Student: The target is a RelE/ParE family toxin from a type II toxin-antitoxin system of Cytophagales, and the binder is a nanobody.

Target sequence: MNYSVKWLPEAEITYAMVIGYLEENWTAKEINSFLNRTDEVISFISRNPKQYLYSKKKEVYRAVVTKQISLYYRIKLKEIELLVFWDSRQNPAKLKV

Starting nanobody: EVQLVESGGGVVQPGGSLRLSCAASGFTLSTAYNYWYRQAAGIERELIASISTTGKTNYVDSVKGRFTISRDNSENTMYLQMNSLRAEDTGLYYCAALPFNRSQGAFKRYWGQGTLVTVSS

Structure prediction before any mutation:
Amino acid sequence: MNYSVKWLPEAEITYAMVIGYLEENWTAKEINSFLNRTDEVISFISRNPKQYLYSKKKEVYRAVVTKQISLYYRIKLKEIELLVFWDSRQNPAKLKV
Amino acid sequence: EVQLVESGGGVVQPGGSLRLSCAASGFTLSTAYNYWYRQAAGIERELIASISTTGKTNYVDSVKGRFTISRDNSENTMYLQMNSLRAEDTGLYYCAALPFNRSQGAFKRYWGQGTLVTVSS
Repeated sequence: MNYSVKWLPEAEITYAMVIGYLEENWTAKEINSFLNRTDEVISFISRNPKQYLYSKKKEVYRAVVTKQISLYYRIKLKEIELLVFWDSRQNPAKLKV
Repeated sequence: EVQLVESGGGVVQPGGSLRLSCAASGFTLSTAYNYWYRQAAGIERELIASISTTGKTNYVDSVKGRFTISRDNSENTMYLQMNSLRAEDTGLYYCAALPFNRSQGAFKRYWGQGTLVTVSS
């Protein structure tokens, strides 16, 4: 069973920011790895959304995309809402999920 | 709607040259991240060249100095000039783009159908 996937605005903005960062500091390996991992992780989420780390307090899931980048999402009915791509090197107090 | 169409593949002798084209419709290439990939038989599709929204180019070592990626914004077309071709360059070449346009409904790479390059003696 595949869930539909919806990109919320902050996920769109932060995804673009990660790509922009990689573009500026580019290696072919890093760009390709991030693009492939993102596609793969979203596919896994759509098929089995409850397999990743869950925070009961915030009612969100976290999937690791790369060593530095996580994707936060939540499940609403038959829909997955992508919330934010988060760089773990940032101040954790800025994470608003 | 969003469409990428490659052309320019063919059969060429070692040391020869080819120029691949990737014509885009439904979005503007210069506002997207643009890539060339290749896939040899039995191997995963690999990224070989990129051109950024600001025109910065990057290449994998195996093609650096022989291949040149470029973009003609007036024609909404990306190119890959391939010189000094080798047998190991044989494969299916794909262009790809990652446009950031909410009206398209997706933040995913769009792919062309591929164009075959065969380098044989």

Where does the nanobody sit?

Tutor: On a mostly helical surface running from target Glu12 to Asp39, joined by Trp7 from a strand. Numbering is sequential along each chain, without an antibody scheme. All structures and binding effects here are computed predictions, not measurements. Each variant is compared with the baseline, the best design so far.

Student: Binder Phe107, in CDR3, rests against target Trp7, Glu12 and Tyr15. Any binding benefit from Phe107→Trp?

Tutor: Yes, a large predicted benefit, and this becomes the baseline. Tryptophan keeps those partners, reaches target Ala16 and hydrogen-bonds to the Glu12 backbone. Its broader ring and NH donor probably explain the gain, though neighboring contacts also shift.

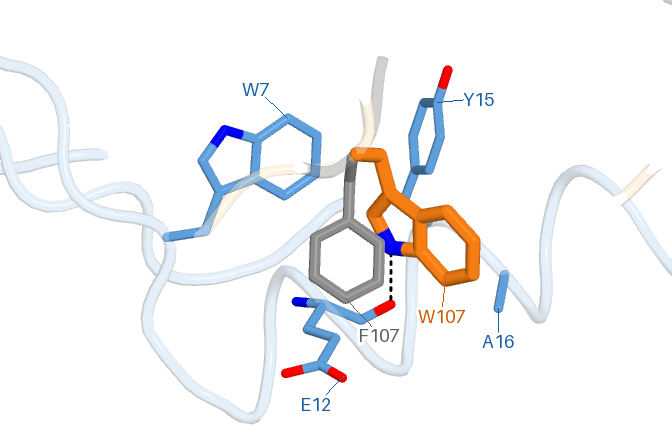
Phe107→Trp, with the old side chain gray, the new one orange, and target Trp7, Glu12, Tyr15 and Ala16 blue. Only one of the repeated predictions is pictured each time, with dashes for its possible hydrogen bonds; some don't hold up in repeat predictions, and the text doesn't count them.

Student: Binder Tyr59 in CDR2 grazes target Trp26. Arg109 in CDR3 lies against target Leu35, hydrogen-bonds to Asn36 and forms a salt bridge with Asp39. Is Tyr59→Phe with Arg109→Tyr harmful or helpful?

Tutor: Very harmful, by prediction, so the baseline stays. The complex cannot be modeled reliably, leaving the new contacts unknown. Losing arginine's charge is a plausible cause, but this variant cannot separate the substitutions.

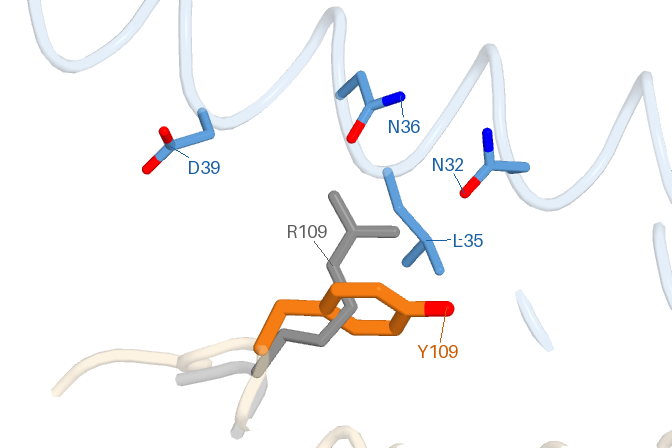
Arg109→Tyr beside target Asn32, Leu35, Asn36 and Asp39.

Student: Binder Trp107 touches target Trp7, Glu12, Tyr15 and Ala16. Can the Trp107→Ile variant out-bind the baseline?

Tutor: No, it is predicted to fall short. Isoleucine retains the other partners but loses Ala16 and the backbone hydrogen bond. A smaller side chain without a donor seems to suit this patch less well.

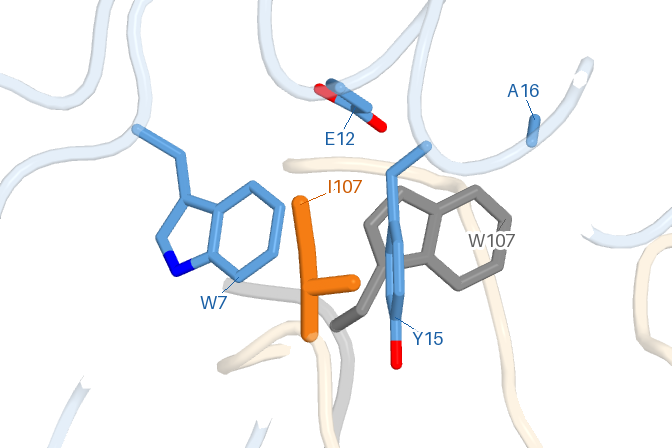
Trp107→Ile with target Trp7, Glu12, Tyr15 and Ala16.

Student: Arg102 in CDR3 forms a salt bridge with target Glu12. Summarize the binding consequence of Arg102→Asn.

Tutor: Reduced binding is expected. The shorter, neutral asparagine finds no lasting partner. Binder Tyr35 gains a hydrogen bond to target Glu23, apparently too little to replace the charge pair.

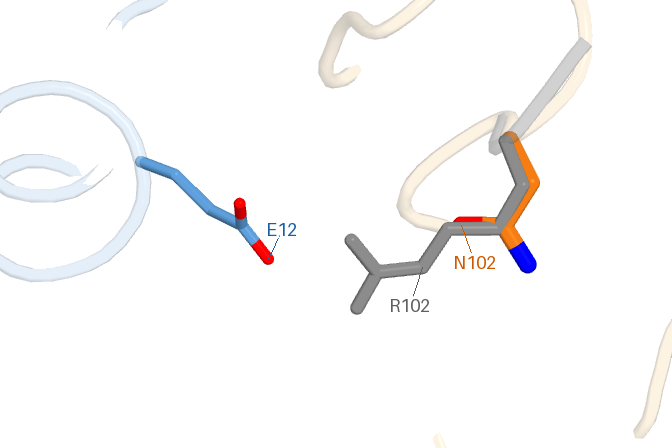
Arg102→Asn near target Glu12.

Student: In CDR2, Asn58 hydrogen-bonds to the target's Glu23 backbone and leans on its Trp26, which binder Tyr59 brushes. How does Asn58→Asp with Tyr59→Leu compare with the baseline?

Tutor: Its predicted affinity matches closely, and neither substitution is kept. Asp58 bonds to the backbone of target Ala28 instead, while Leu59 makes no stable contact. Trading one backbone bond for another may leave the balance unchanged.

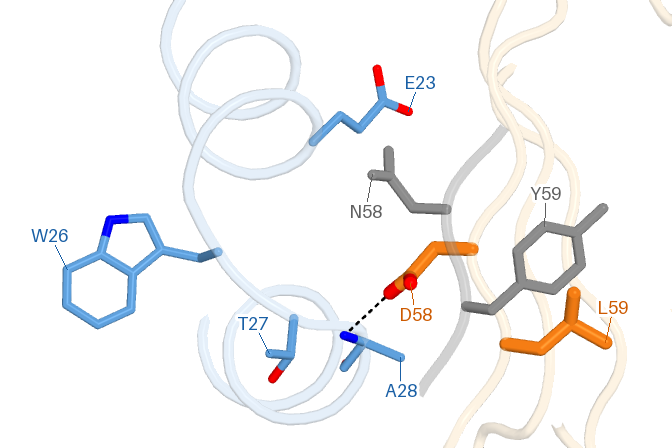
Asn58→Asp and Tyr59→Leu with target Glu23, Trp26, Thr27 and Ala28.

Student: Gly105 in CDR3 only skims target Trp7. Does Gly105→Pro strengthen binding?

Tutor: No, modeled binding gets much weaker. Proline skims Trp7 too, but binder Tyr33 loses its hydrogen bond to the target's Ala16 backbone, and framework Tyr37 loses its packing against target Asn32. Proline may forbid a loop shape that glycine allows.

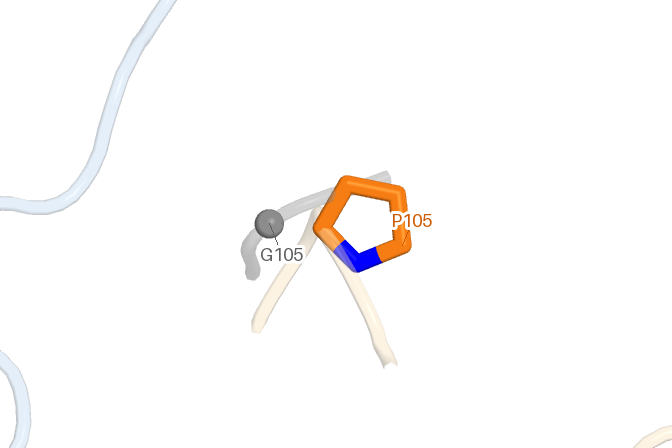
Gly105→Pro, with no target residue close enough to be drawn.

Student: Leu98 in CDR3 sits against target Tyr15. Any benefit from Leu98→Arg?

Tutor: None. It is a severe predicted liability, and no trustworthy bound arrangement emerges. A long, charged side chain presumably fits poorly where leucine makes a compact, nonpolar contact.

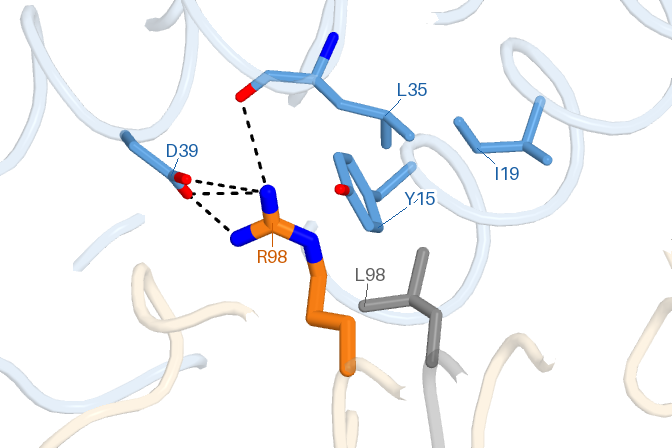
Leu98→Arg among target Tyr15, Ile19, Leu35 and Asp39.

Student: Tyr33 in CDR1 contacts target Ala16 and Ile19 and hydrogen-bonds to the Ala16 backbone. Does Tyr33→His harm or help the complex?

Tutor: Neither; the prediction is roughly neutral, so tyrosine stays. Histidine keeps Ile19 and exchanges Ala16 for packing and a hydrogen bond with target Glu23, which looks like an even trade.

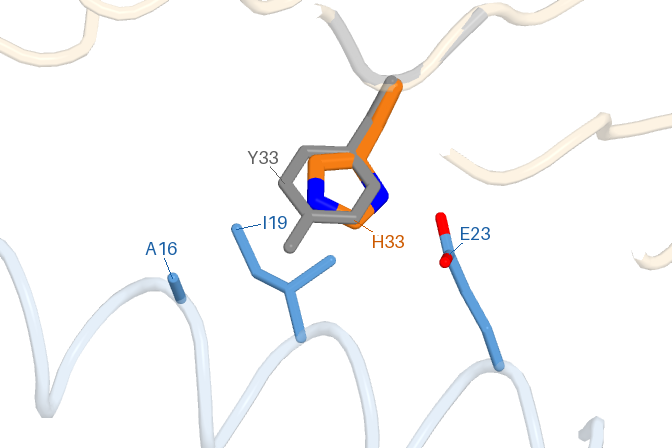
Tyr33→His with target Ala16, Ile19 and Glu23.

Student: Returning to binder Leu98 against target Tyr15, can the Leu98→Tyr variant out-bind the baseline?

Tutor: No, it is computed to fall far short. Tyrosine touches target Tyr15 and Leu35 and even hydrogen-bonds to Tyr15. However, binder Arg109 loses target Leu35, and binder Asn58 loses target Trp26. The bulkier ring may unsettle the fit despite its own added contacts.

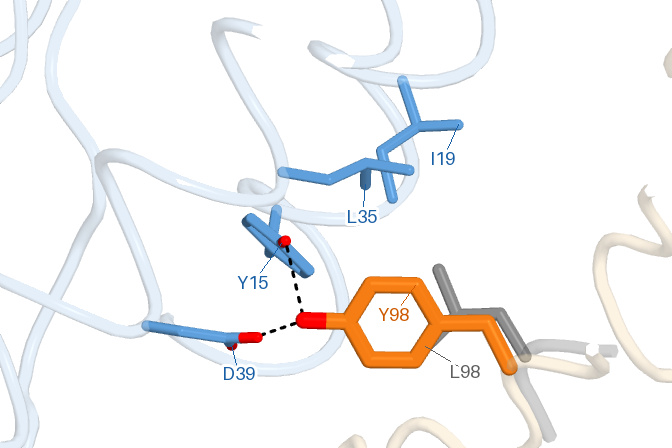
Leu98→Tyr among target Tyr15, Ile19, Leu35 and Asp39.

Student: Asn101 in CDR3 has no persistent contact with the target. What is the binding consequence of Asn101→Asp?

Tutor: Enhanced binding is predicted, and Asp101 joins Trp107 in the baseline. Aspartate has no persistent partner on the target either, so the contacts do not explain the gain.

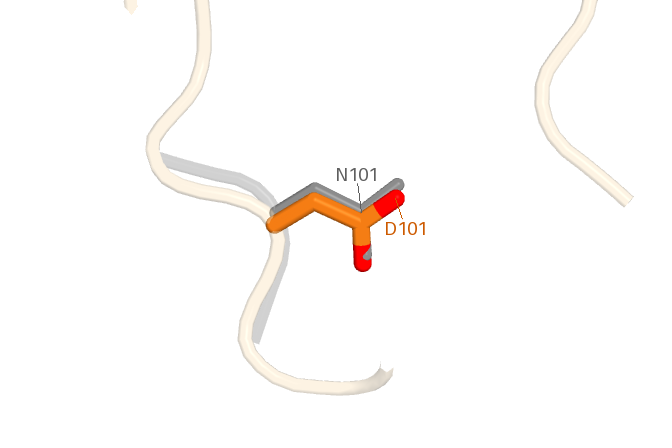
Asn101→Asp, with no target residue near enough to show.

Student: Binder Asn58 now rests on target Trp26, while Pro99 in CDR3 has no regular target partner. How does Asn58→Ile with Pro99→Phe compare in affinity?

Tutor: It is predicted to outperform the baseline, and both are carried forward. Ile58 lies against target Glu23 and Ala28, while Phe99 makes no lasting target contact. Binder Leu98 also reaches target Leu35, and binder Arg109 hydrogen-bonds to target Asn32, although Trp107 loses its packing against target Glu12. Better nonpolar packing, a reshaped CDR3 or both could be responsible.

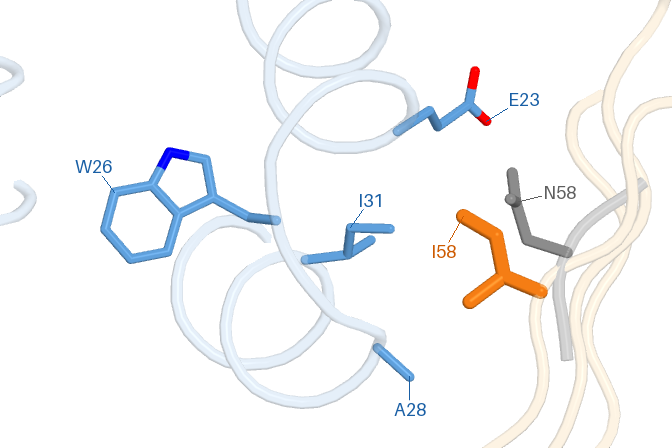
Asn58→Ile with target Glu23, Trp26, Ala28 and Ile31.

Student: Ala106 in CDR3 touches target Trp7. Does Ala106→Pro tighten binding?

Tutor: No, predicted binding weakens sharply. Proline still touches Trp7, but binder Phe100 loses that residue and binder Leu98 loses target Leu35. As at position 105, a constrained backbone may distort the loop.

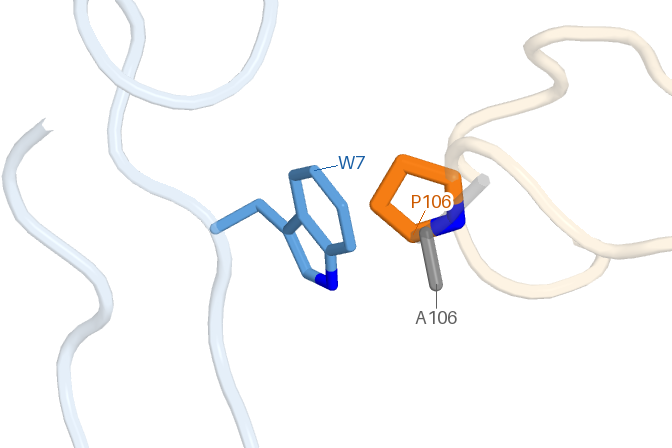
Ala106→Pro beside target Trp7.

Student: Binder Arg109 now engages target Asn32, Leu35, Asn36 and Asp39. Any benefit from Arg109→Tyr alone?

Tutor: None; it is a major liability in the model. Tyrosine keeps only Leu35, giving up the hydrogen bonds to the asparagines and the salt bridge to Asp39. That polar network probably matters greatly, and its loss could also account for the earlier result with Tyr59→Phe.

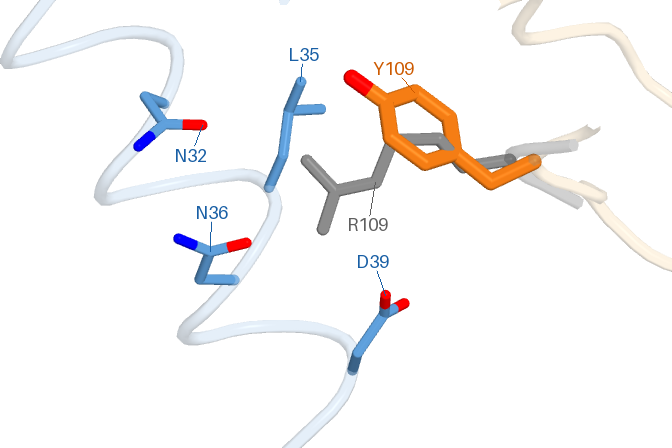
Arg109→Tyr with target Asn32, Leu35, Asn36 and Asp39.

Student: Binder Ile58 meets target Glu23 and Ala28. Can the Ile58→Val variant out-bind the baseline?

Tutor: No, the prediction is a tie, and isoleucine stays. Valine holds the same partners and adds target Ile31, so either branched, nonpolar side chain seems adequate.

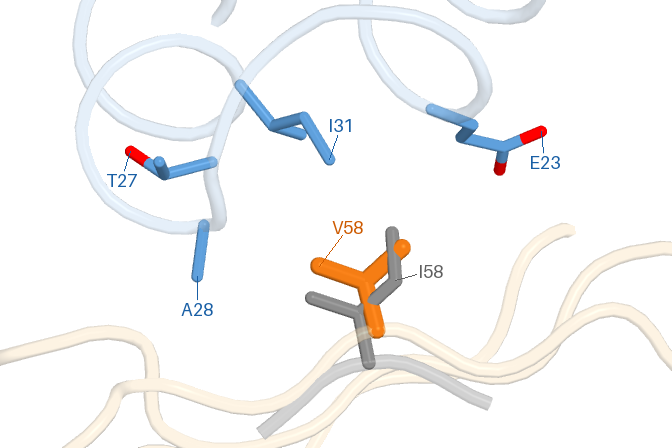
Ile58→Val with target Glu23, Thr27, Ala28 and Ile31.

Student: Besides Ile58 on target Glu23 and Ala28, the baseline has Trp107 on target Trp7, Tyr15 and Ala16, bonded to the Glu12 backbone. Summarize the effect of Ile58→Asn with Trp107→Phe.

Tutor: Reduced binding, as computed. Asn58 bonds to the target's Glu23 backbone and touches its Ile31. Phe107 covers tryptophan's patch without the hydrogen bond. The earlier comparison at 107 suggests that substitution contributes, but the share of position 58 is unresolved.

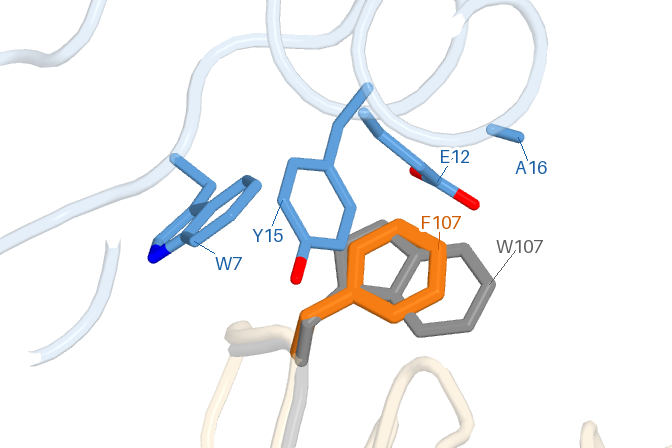
Trp107→Phe with target Trp7, Glu12, Tyr15 and Ala16.

Student: Ser52 in CDR2 just reaches target Glu23. Does Ser52→Arg strengthen binding?

Tutor: No, predicted binding stays about the same, and serine remains. Arginine lies along Glu23 and forms a salt bridge with it, while binder Lys56 loses target Glu24. That loss, or the cost of stripping water from the charges, may cancel the gain.

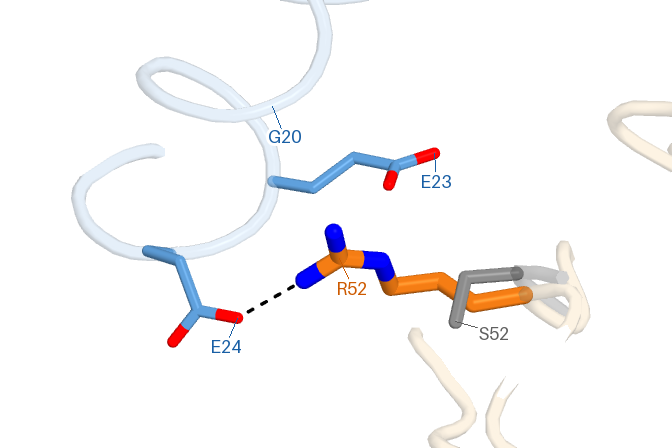
Ser52→Arg near target Gly20, Glu23 and Glu24.

Student: Binder Trp107 still spans target Trp7, Tyr15 and Ala16 and bonds to the Glu12 backbone. Is Trp107→Pro harmful or helpful?

Tutor: It is expected to be very harmful. Proline retains only Trp7 and Tyr15. It lacks the broad ring and the donor, and may also strain the loop.

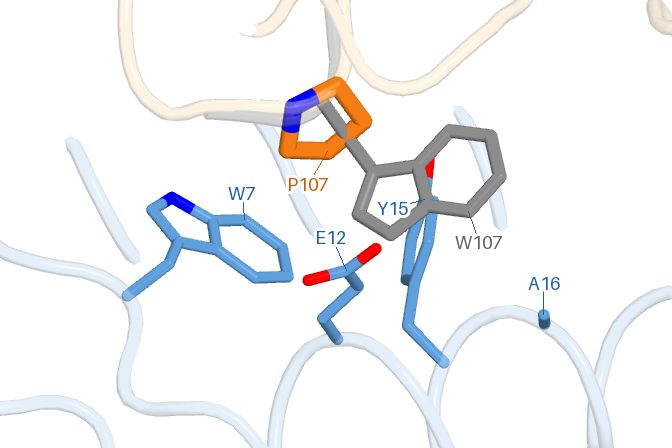
Trp107→Pro with target Trp7, Glu12, Tyr15 and Ala16.

Student: In this baseline, binder Tyr33 leans on target Ile19 and Glu23. How does the Tyr33→Asp variant compare?

Tutor: It closely matches the baseline in predicted affinity and is not adopted. Aspartate gives up that packing and puts a negative charge near Glu23, while binder Leu98 shifts from target Leu35 to Ile19. The contacts do not readily explain the tie; position 33 may simply contribute little.

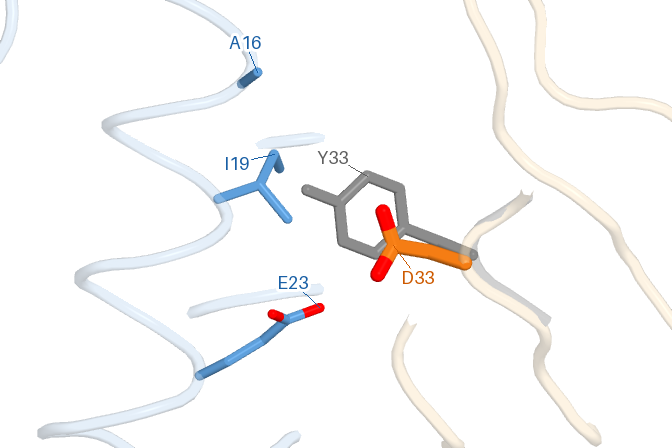
Tyr33→Asp with target Ala16, Ile19 and Glu23.

Student: Which design ranks best overall?

Tutor: The one carrying Asn58→Ile, Pro99→Phe, Asn101→Asp and Phe107→Trp. It is predicted to bind far better than the starting nanobody, and its interface is modeled with confidence.

Its sequence: EVQLVESGGGVVQPGGSLRLSCAASGFTLSTAYNYWYRQAAGIERELIASISTTGKTIYVDSVKGRFTISRDNSENTMYLQMNSLRAEDTGLYYCAALFFDRSQGAWKRYWGQGTLVTVSS

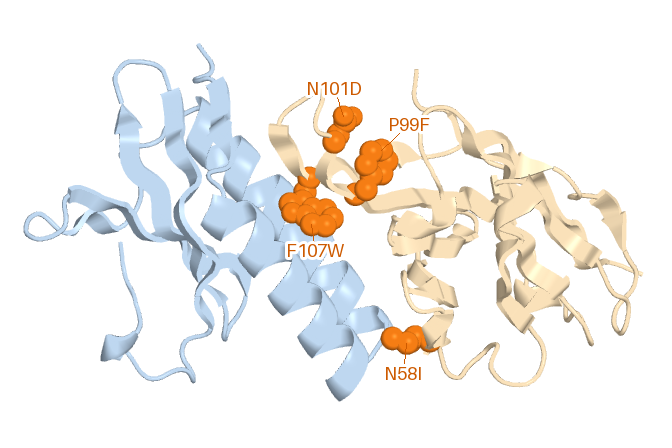
The whole final complex, with the target pale blue, the binder pale orange and side chains that differ from the start as orange spheres.

Student: What does this target want from a binder?

Tutor: The predictions favor an interface led by CDR3. At 107 they prefer tryptophan, which covers target Trp7, Tyr15 and Ala16 and bonds to the Glu12 backbone. They favor arginine at 109 for target Asn32, Asn36 and Asp39, arginine at 102 for target Glu12, and a compact, nonpolar leucine at 98 against target Tyr15 and Leu35.

They also favor Asp101, for unclear reasons, and Ile58 together with Phe99, with valine serving about as well at 58. Binder Tyr35, Tyr37 and Leu47 line the target helix from Ala28 to Leu35, and binder Phe100 meets target Trp7 and Glu12, but no variant tests them. Positions 33 and 52 tolerate the substitutions tried without improving.

The predictions argue against proline at 105, 106 or 107, smaller side chains at 107, arginine or tyrosine at 98, and giving up the positive charge at 102 or 109. An added hydrogen bond or salt bridge does not by itself mean better predicted binding, so judge each alongside what the rest of the interface loses.